A glutamate on one of the target's helices stood out in this binding site, ringed by side chains from two loops of the binder. The target was a DUF86 domain-containing protein, and the binder was a 115-residue nanobody. All structures and binding effects described here were computed, not measured.

Target sequence: MKHPERVEDYLEHMVEAIDRAVSYLGPLNDVGALYQNPQVQDAVVRNIEVIGEAANHIQRMDPTFLEQHPELPWVELRGMRNKITHEYFDVDWQIVWGTVRTDLPILREQIRTLLIEQRHTHDQP

Starting nanobody: QLQLVESGGGLVQAGGSMRLSCAASRNIFYYTVGWHRQAPGKQRELVAKISGDSIEYADSVKGRFTISRDNTKNTVYLQMNSLKVEDTAVYYCAAAVFASLFEYWGQGTQVTVSS

The predicted pose of the binder on its target:
Amino acid sequence: MKHPERVEDYLEHMVEAIDRAVSYLGPLNDVGALYQNPQVQDAVVRNIEVIGEAANHIQRMDPTFLEQHPELPWVELRGMRNKITHEYFDVDWQIVWGTVRTDLPILREQIRTLLIEQRHTHDQP
Amino acid sequence: QLQLVESGGGLVQAGGSMRLSCAASRNIFYYTVGWHRQAPGKQRELVAKISGDSIEYADSVKGRFTISRDNTKNTVYLQMNSLKVEDTAVYYCAAAVFASLFEYWGQGTQVTVSS
């Protein structure tokens, strides 16, 4: 079955992007290490963009889904990339560090719950 | 847009009790939520907050104030006991997510403690 345009596909993209961002920070001992690593900086920000774009796709294809799941911070997920950038190229890495290591893993589990529920709706009679 | 609306403030005698409520316009389970206050001529200060299972109180209110939340009602409470005149302030409900990258504030409710 080919279905790259389902809500669950974009929920999977969000989970995968969270997992990548968490994995990239995992070897770093503190935010100081993040300040010193432009490659990890770029990779983490890219995955924050992926989270937001996946949420944008869900909103465009099924806006009712977002309305039915107000427990997730959809507005904040879509806006996170722009919010972490203050002034020209000035990223708040302290906020990125805390968001990726603490907030995103918690939200990942909620997104996974929605993914499981969405699959049951589509896959079960 | 998360909206927060405080209620329950008013006038109370010293030694009395009061309960503040903060109603959120949507689910706030994943947010750090709490209460701040601002007395006349002073800076706003943290009173109490909940983040997950973690609760934090300002030293000046420990043992007298209790923060709690009811996720089924999207409501956060501040139970204030043994009130003192220095507790007089505007009390604000606040919610934050993503390491406070997003912060939302209520309009505040006045608490006045008379001697």

Numbering runs sequentially along each chain and follows no antibody scheme. The glutamate, target E76, formed a salt bridge with binder R26 in CDR1 and met V97, F98, F102 and Y104 in CDR3. Each step mutated the incumbent, meaning the best design so far, and was compared with it.

The first step examined T32I with E56D. Predicted binding was essentially unaffected. Neither binder position, in CDR1 and CDR2 respectively, held a steady contact with the target before or after, and the starting design remained the incumbent.

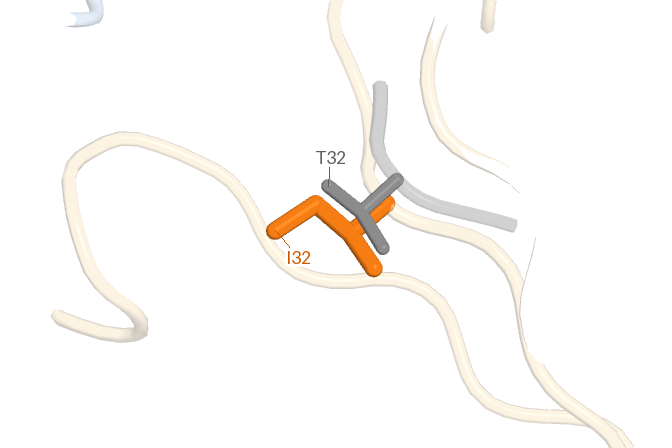
T32I is shown with the old side chain gray and the new one orange; target residues, blue in the close-ups, are too distant to appear here. Each close-up shows one of several predicted models, with close polar atoms joined by dashes; the description keeps to bonds found in a majority of the models.

With Y30L and V33M in place, the target was predicted to be engaged less well than by the incumbent. Binder Y30 in CDR1 had rested against target I106 and Q110, whereas the leucine met target P73, E76 and L77 in a different binding pose. Binder position 33 made no steady contact in either form. The smaller leucine may have failed to anchor the loop, although an indirect effect of the methionine was also possible.

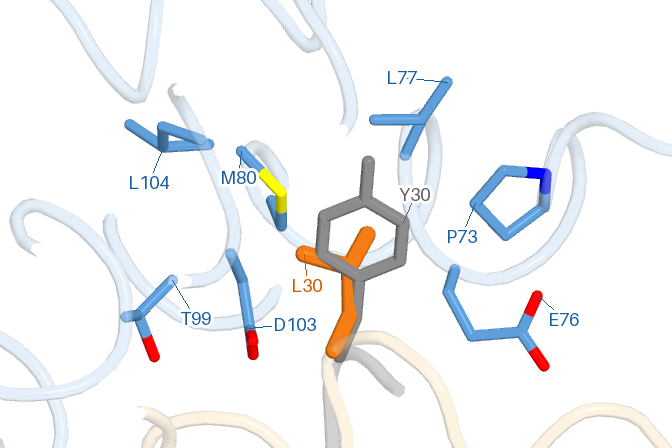
Y30L is shown near target P73, E76 and L77, with the old binder laid onto the new pose.

The next step combined F98H and A99H in CDR3, and the binder was predicted to be far looser than the incumbent. Binder F98 had lain among target P73, E76, L77, M80, T99 and D103, while A99 touched target I95 and G98. Both also made backbone hydrogen bonds. The variant could not be placed reliably, but polar histidines plausibly suited this largely nonpolar packing poorly.

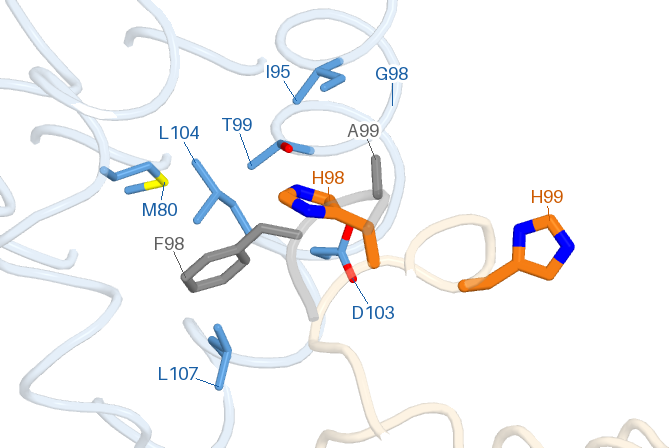
F98H and A99H are overlaid on the earlier pose near target M80, I95, T99 and D103.

The Y30L and F102V mutant was expected to bind less avidly than the incumbent. Binder F102 in CDR3 had spanned target E76, G79, M80 and K83, a reach that valine would struggle to match, and the ring against target I106 was removed as well. No dependable pose emerged to show which loss mattered more.

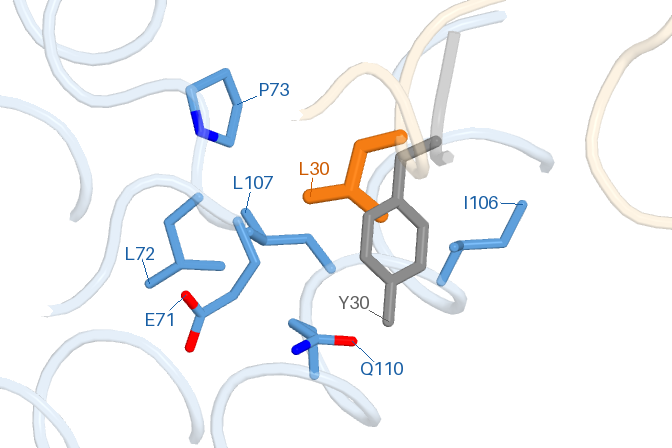
Y30L is shown with target P73, I106, L107 and Q110.

For S51R with V97I, affinity was estimated to be far higher than that of the incumbent. Binder S51 in CDR2 had made no steady contact, but arginine reached the target, forming a salt bridge with its D103 and a hydrogen bond to the backbone of its T102. In CDR3, isoleucine kept the valine's contact with target E76 and added P73, although binder Y104 no longer leaned on E76. Longer side chains had apparently found unused surface. Their shares of the gain could not be separated, and both were carried forward in the new incumbent.

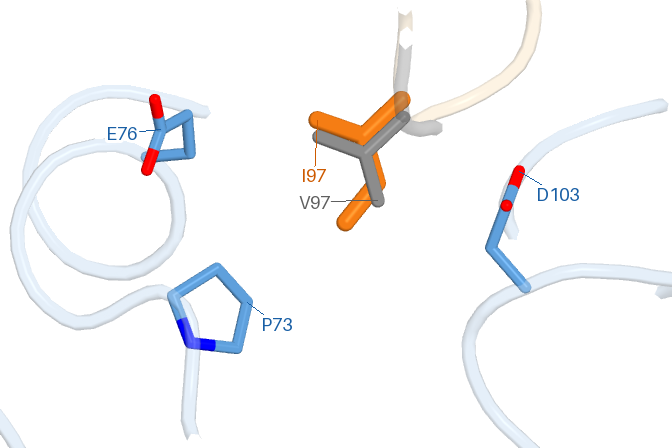
V97I is shown with target P73, E76 and D103.

Computation for T32I with I55T gave essentially unaltered binding. These binder positions in CDR1 and CDR2 had no lasting contact with the target in either form, and neither mutation was kept.

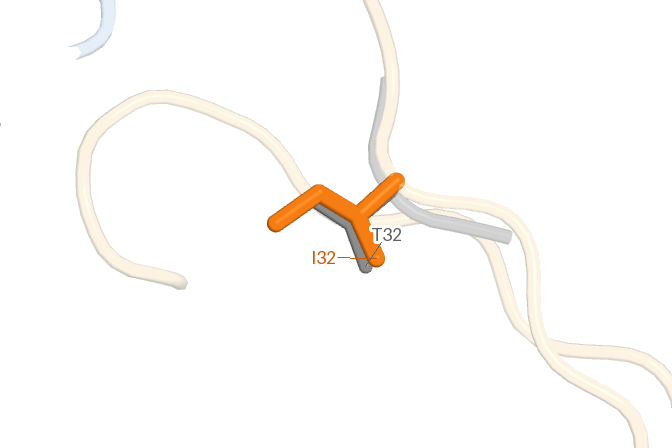
T32I is shown with no target residue close enough to be drawn.

The following step examined R51K with F98M. Predicted binding was diminished. Lysine preserved the salt bridge with target D103 but lost the hydrogen bond to T102, and methionine kept the backbone hydrogen bonds of binder F98 but fell short of target L107. Elsewhere, binder Y104 regained its packing with target E76, while binder Y30 left target E71. Conserving charge and hydrophobicity seemed insufficient without the shapes of the original side chains.

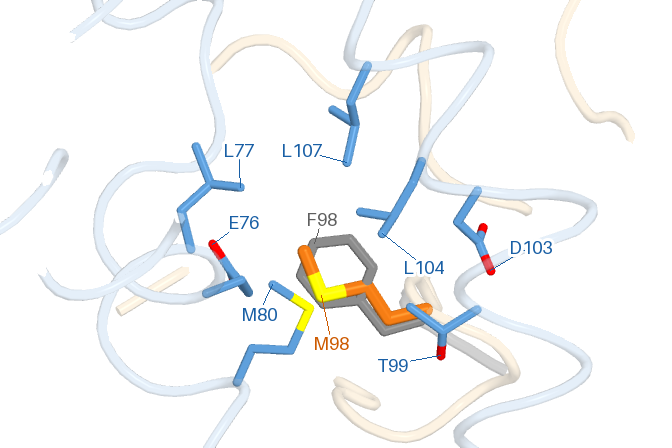
F98M is shown among target L77, M80, T99, D103 and L107.

With I97L and F102M in place, modelled engagement of the target was far worse than the incumbent's. Leucine touched the same target residues as isoleucine, P73 and E76. Methionine retained target E76, G79 and M80 but lost K83, and binder L101 parted from target I84. A poorer fit along CDR3 was a reasonable inference, though these modest changes did not fully explain so large a drop.

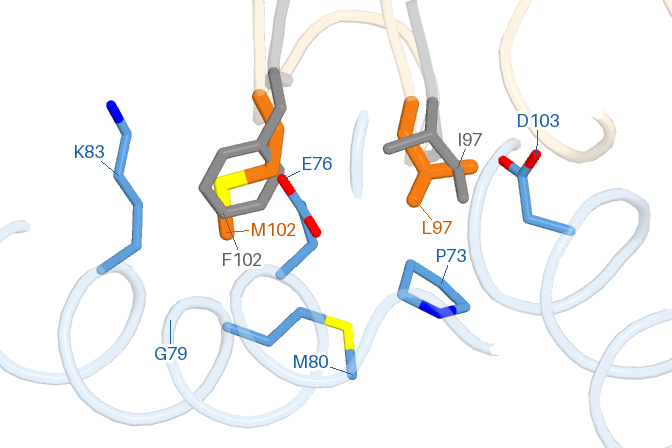
I97L and F102M are shown with target P73, E76, M80 and K83.

Pairing F98H with F102N gave a binder predicted to be far looser than the incumbent. Both phenylalanines had pressed against target M80, and both gave way to polar residues. The variant had no trustworthy pose, so the loss of hydrophobic packing was only a likely explanation.

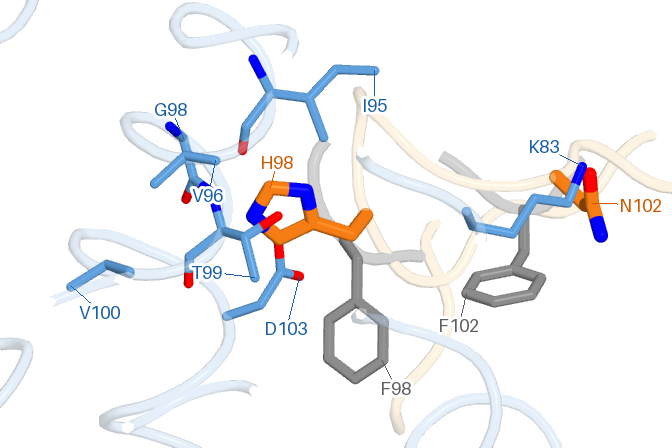
F98H and F102N are overlaid on the earlier pose near target K83, I95, T99 and D103.

The Y30I and L101E mutant was expected to bind far less avidly than the incumbent. Binder L101 in CDR3 had nestled among target M80, K83, I84 and I95, whereas glutamate made no steady contact. That mostly hydrophobic patch probably disfavored a charge, despite the nearby lysine. Isoleucine at binder position 30 kept target I106 and L107 and added P73, but lost E71 and the hydrogen bond to Q110. Binder F98 and F102 also shed contacts. New ones, from binder F29 to target I106 and binder E103 to target K83, evidently did not compensate.

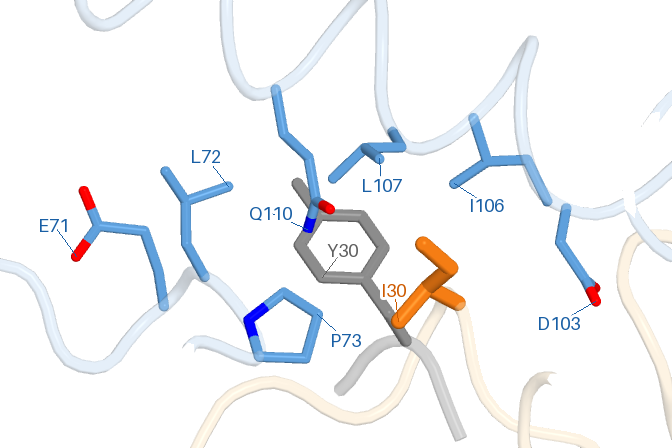
Y30I is shown with target P73, I106, L107 and Q110.

For Y30F with R51L, affinity was estimated to be far lower than that of the incumbent. Phenylalanine still lay against target I106, L107 and Q110 but lacked the hydroxyl for a hydrogen bond. Leucine only grazed target T102 and could form no salt bridge with D103. Binder F98 also lost its backbone bond to target D103 and its contact with L107. The missing polar interactions may together have outweighed the contacts gained elsewhere.

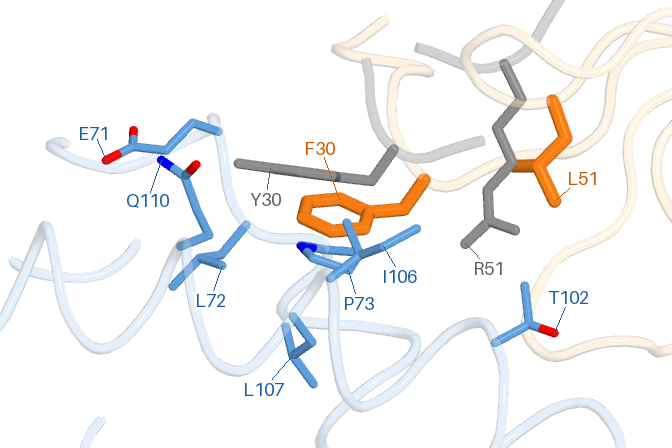
Y30F and R51L are shown with target P73, T102, I106 and Q110.

Computation for R51I with F102V gave far weaker binding. The mutations removed the charge that had paired with target D103 and the ring that had covered target G79 and M80. Short, branched side chains probably could replace neither, though the variant's placement was too uncertain to inspect.

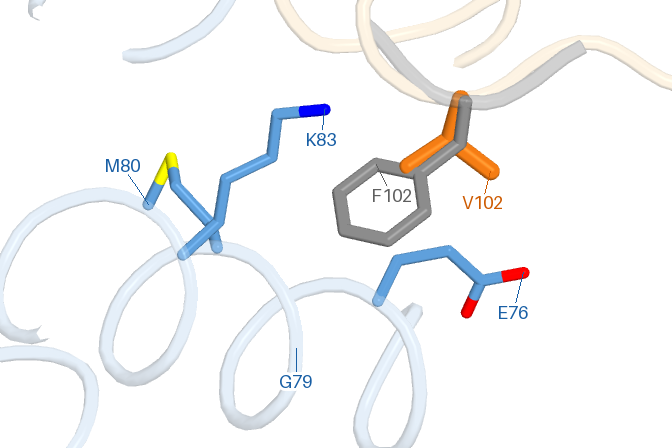
F102V is shown with target E76, G79, M80 and K83.

Another step examined R26H with N27Y in CDR1. Predicted binding was about the same. Histidine gave up the salt bridge with target E76, and tyrosine touched target E71 but no longer P70. The salt bridge may have been worth little, as is common when one is exposed to water, or the tyrosine may have offset its loss. The incumbent stayed.

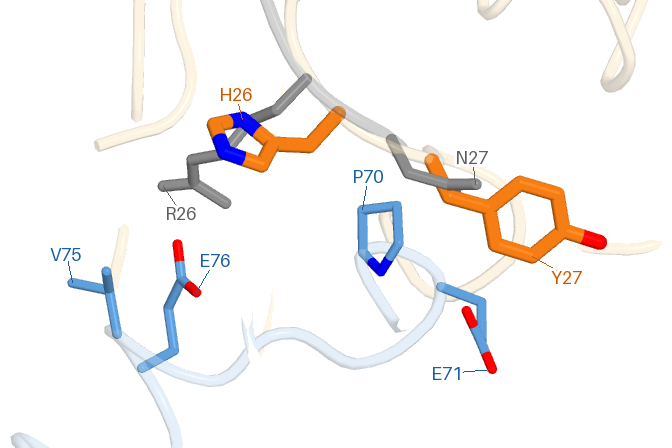
R26H and N27Y are shown with target P70, E71, V75 and E76.

With Y30N and F98H in place, the target was predicted to be engaged far less well than by the incumbent. Both original rings had touched target L107, at the junction of their two patches. No reliable pose was found, but the result fitted the idea that smaller, more polar residues covered this surface poorly.

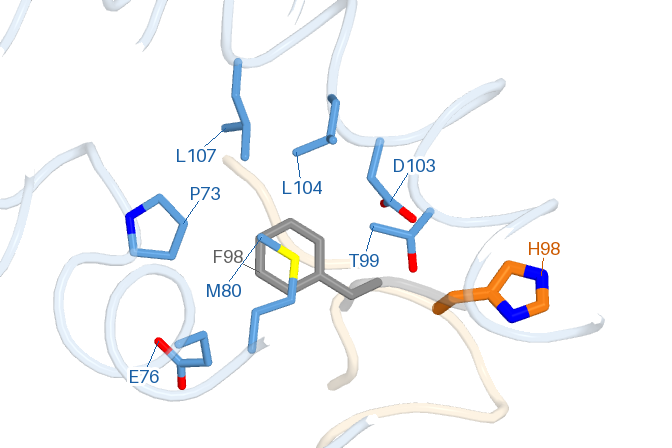
F98H is overlaid on the earlier pose near target E76, M80, D103 and L107.

Combining Y31F with I55T gave a binder predicted to be tighter than the incumbent. Binder Y31 in CDR1 had contacted target P73 and E76 and formed a hydrogen bond with the latter. Phenylalanine kept the packing without that bond, and binder Y104 settled back against E76. Perhaps removing the hydroxyl eased crowding around the glutamate. Binder position 55 still made no steady contact, and I55T had been neutral alongside T32I, but neither mutation was tested alone. Both passed into the new incumbent.

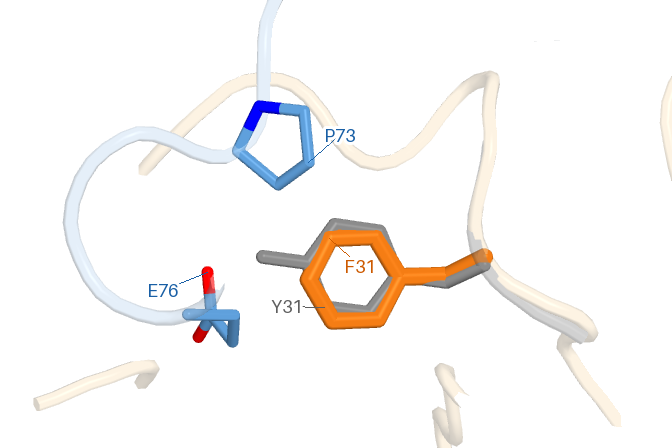
Y31F is shown with target P73 and E76.

The Y30L and F98N mutant was expected to bind far less avidly than this incumbent. Leucine could not reproduce the tyrosine's hydrogen bond to target Q110, and asparagine offered little nonpolar surface to target L77, M80 and L107. These remained inferences, since the variant did not settle into a credible pose.

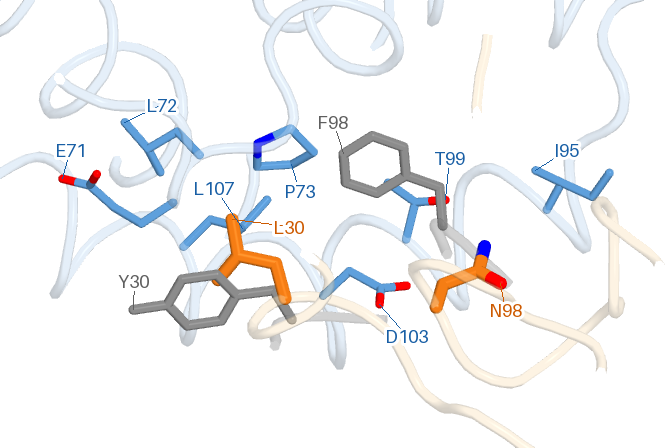
Y30L and F98N are overlaid on the earlier pose near target P73, T99, D103 and L107.

For N27D with F31M, affinity was estimated to be far lower than that of the incumbent. Aspartate kept target P70 but lost E71, possibly through repulsion between like charges. Methionine left target P73 and merely brushed E76. Binder Y30 also shifted from target I106 and L107 toward L72 and P73, and binder Y104 lost its packing with target E76, suggesting a disturbance that spread beyond the mutated residues.

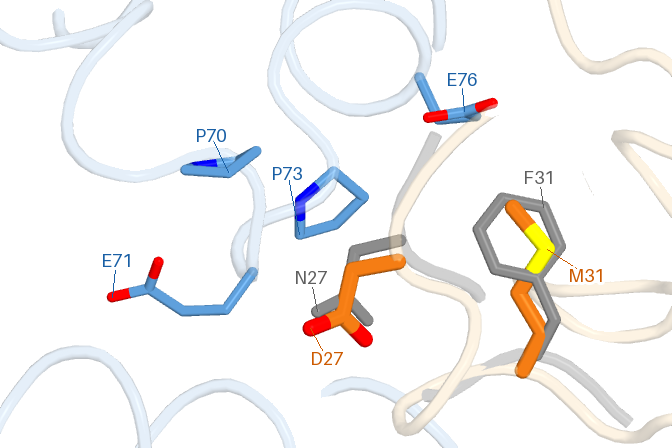
N27D and F31M are shown with target P70, E71, P73 and E76.

The best design overall carried Y31F, S51R, I55T and V97I. It had a confidently modelled interface and was predicted to bind far better than the starting nanobody.

Final nanobody: QLQLVESGGGLVQAGGSMRLSCAASRNIFYFTVGWHRQAPGKQRELVAKIRGDSTEYADSVKGRFTISRDNTKNTVYLQMNSLKVEDTAVYYCAAAIFASLFEYWGQGTQVTVSS

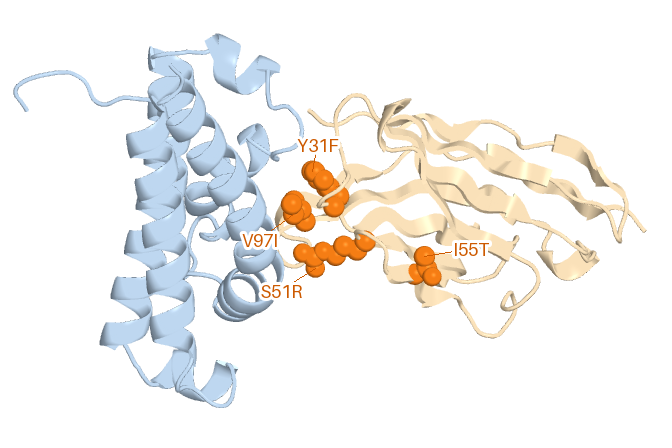
The final complex is shown with the target pale blue, the binder pale orange and the side chains that differ from the start as orange spheres.

Against this target, the predictions favored a hydrophobic CDR3. Binder F98 lay against target L77, M80 and L107, binder F102 across target G79, M80 and K83, and binder L101 beside target I84 and I95, while the backbone of binder F98 and A99 supplied hydrogen bonds. Around that core, they favored arginine at binder position 51 to reach target D103, tyrosine at 30 to meet target I106 and Q110, and phenylalanine at 31 with isoleucine at 97 over target P73 and E76.

Binder positions 32, 55 and 56 appeared tolerant of the mutations tried, as did 26. Because mutations came in pairs, the warnings for single positions were less certain than the overall pattern. The predictions disfavored designs that put polar or charged side chains into the CDR3 core, replaced the aromatic rings at binder positions 30, 31, 98 or 102 with smaller or more flexible groups, or gave up the arginine at 51.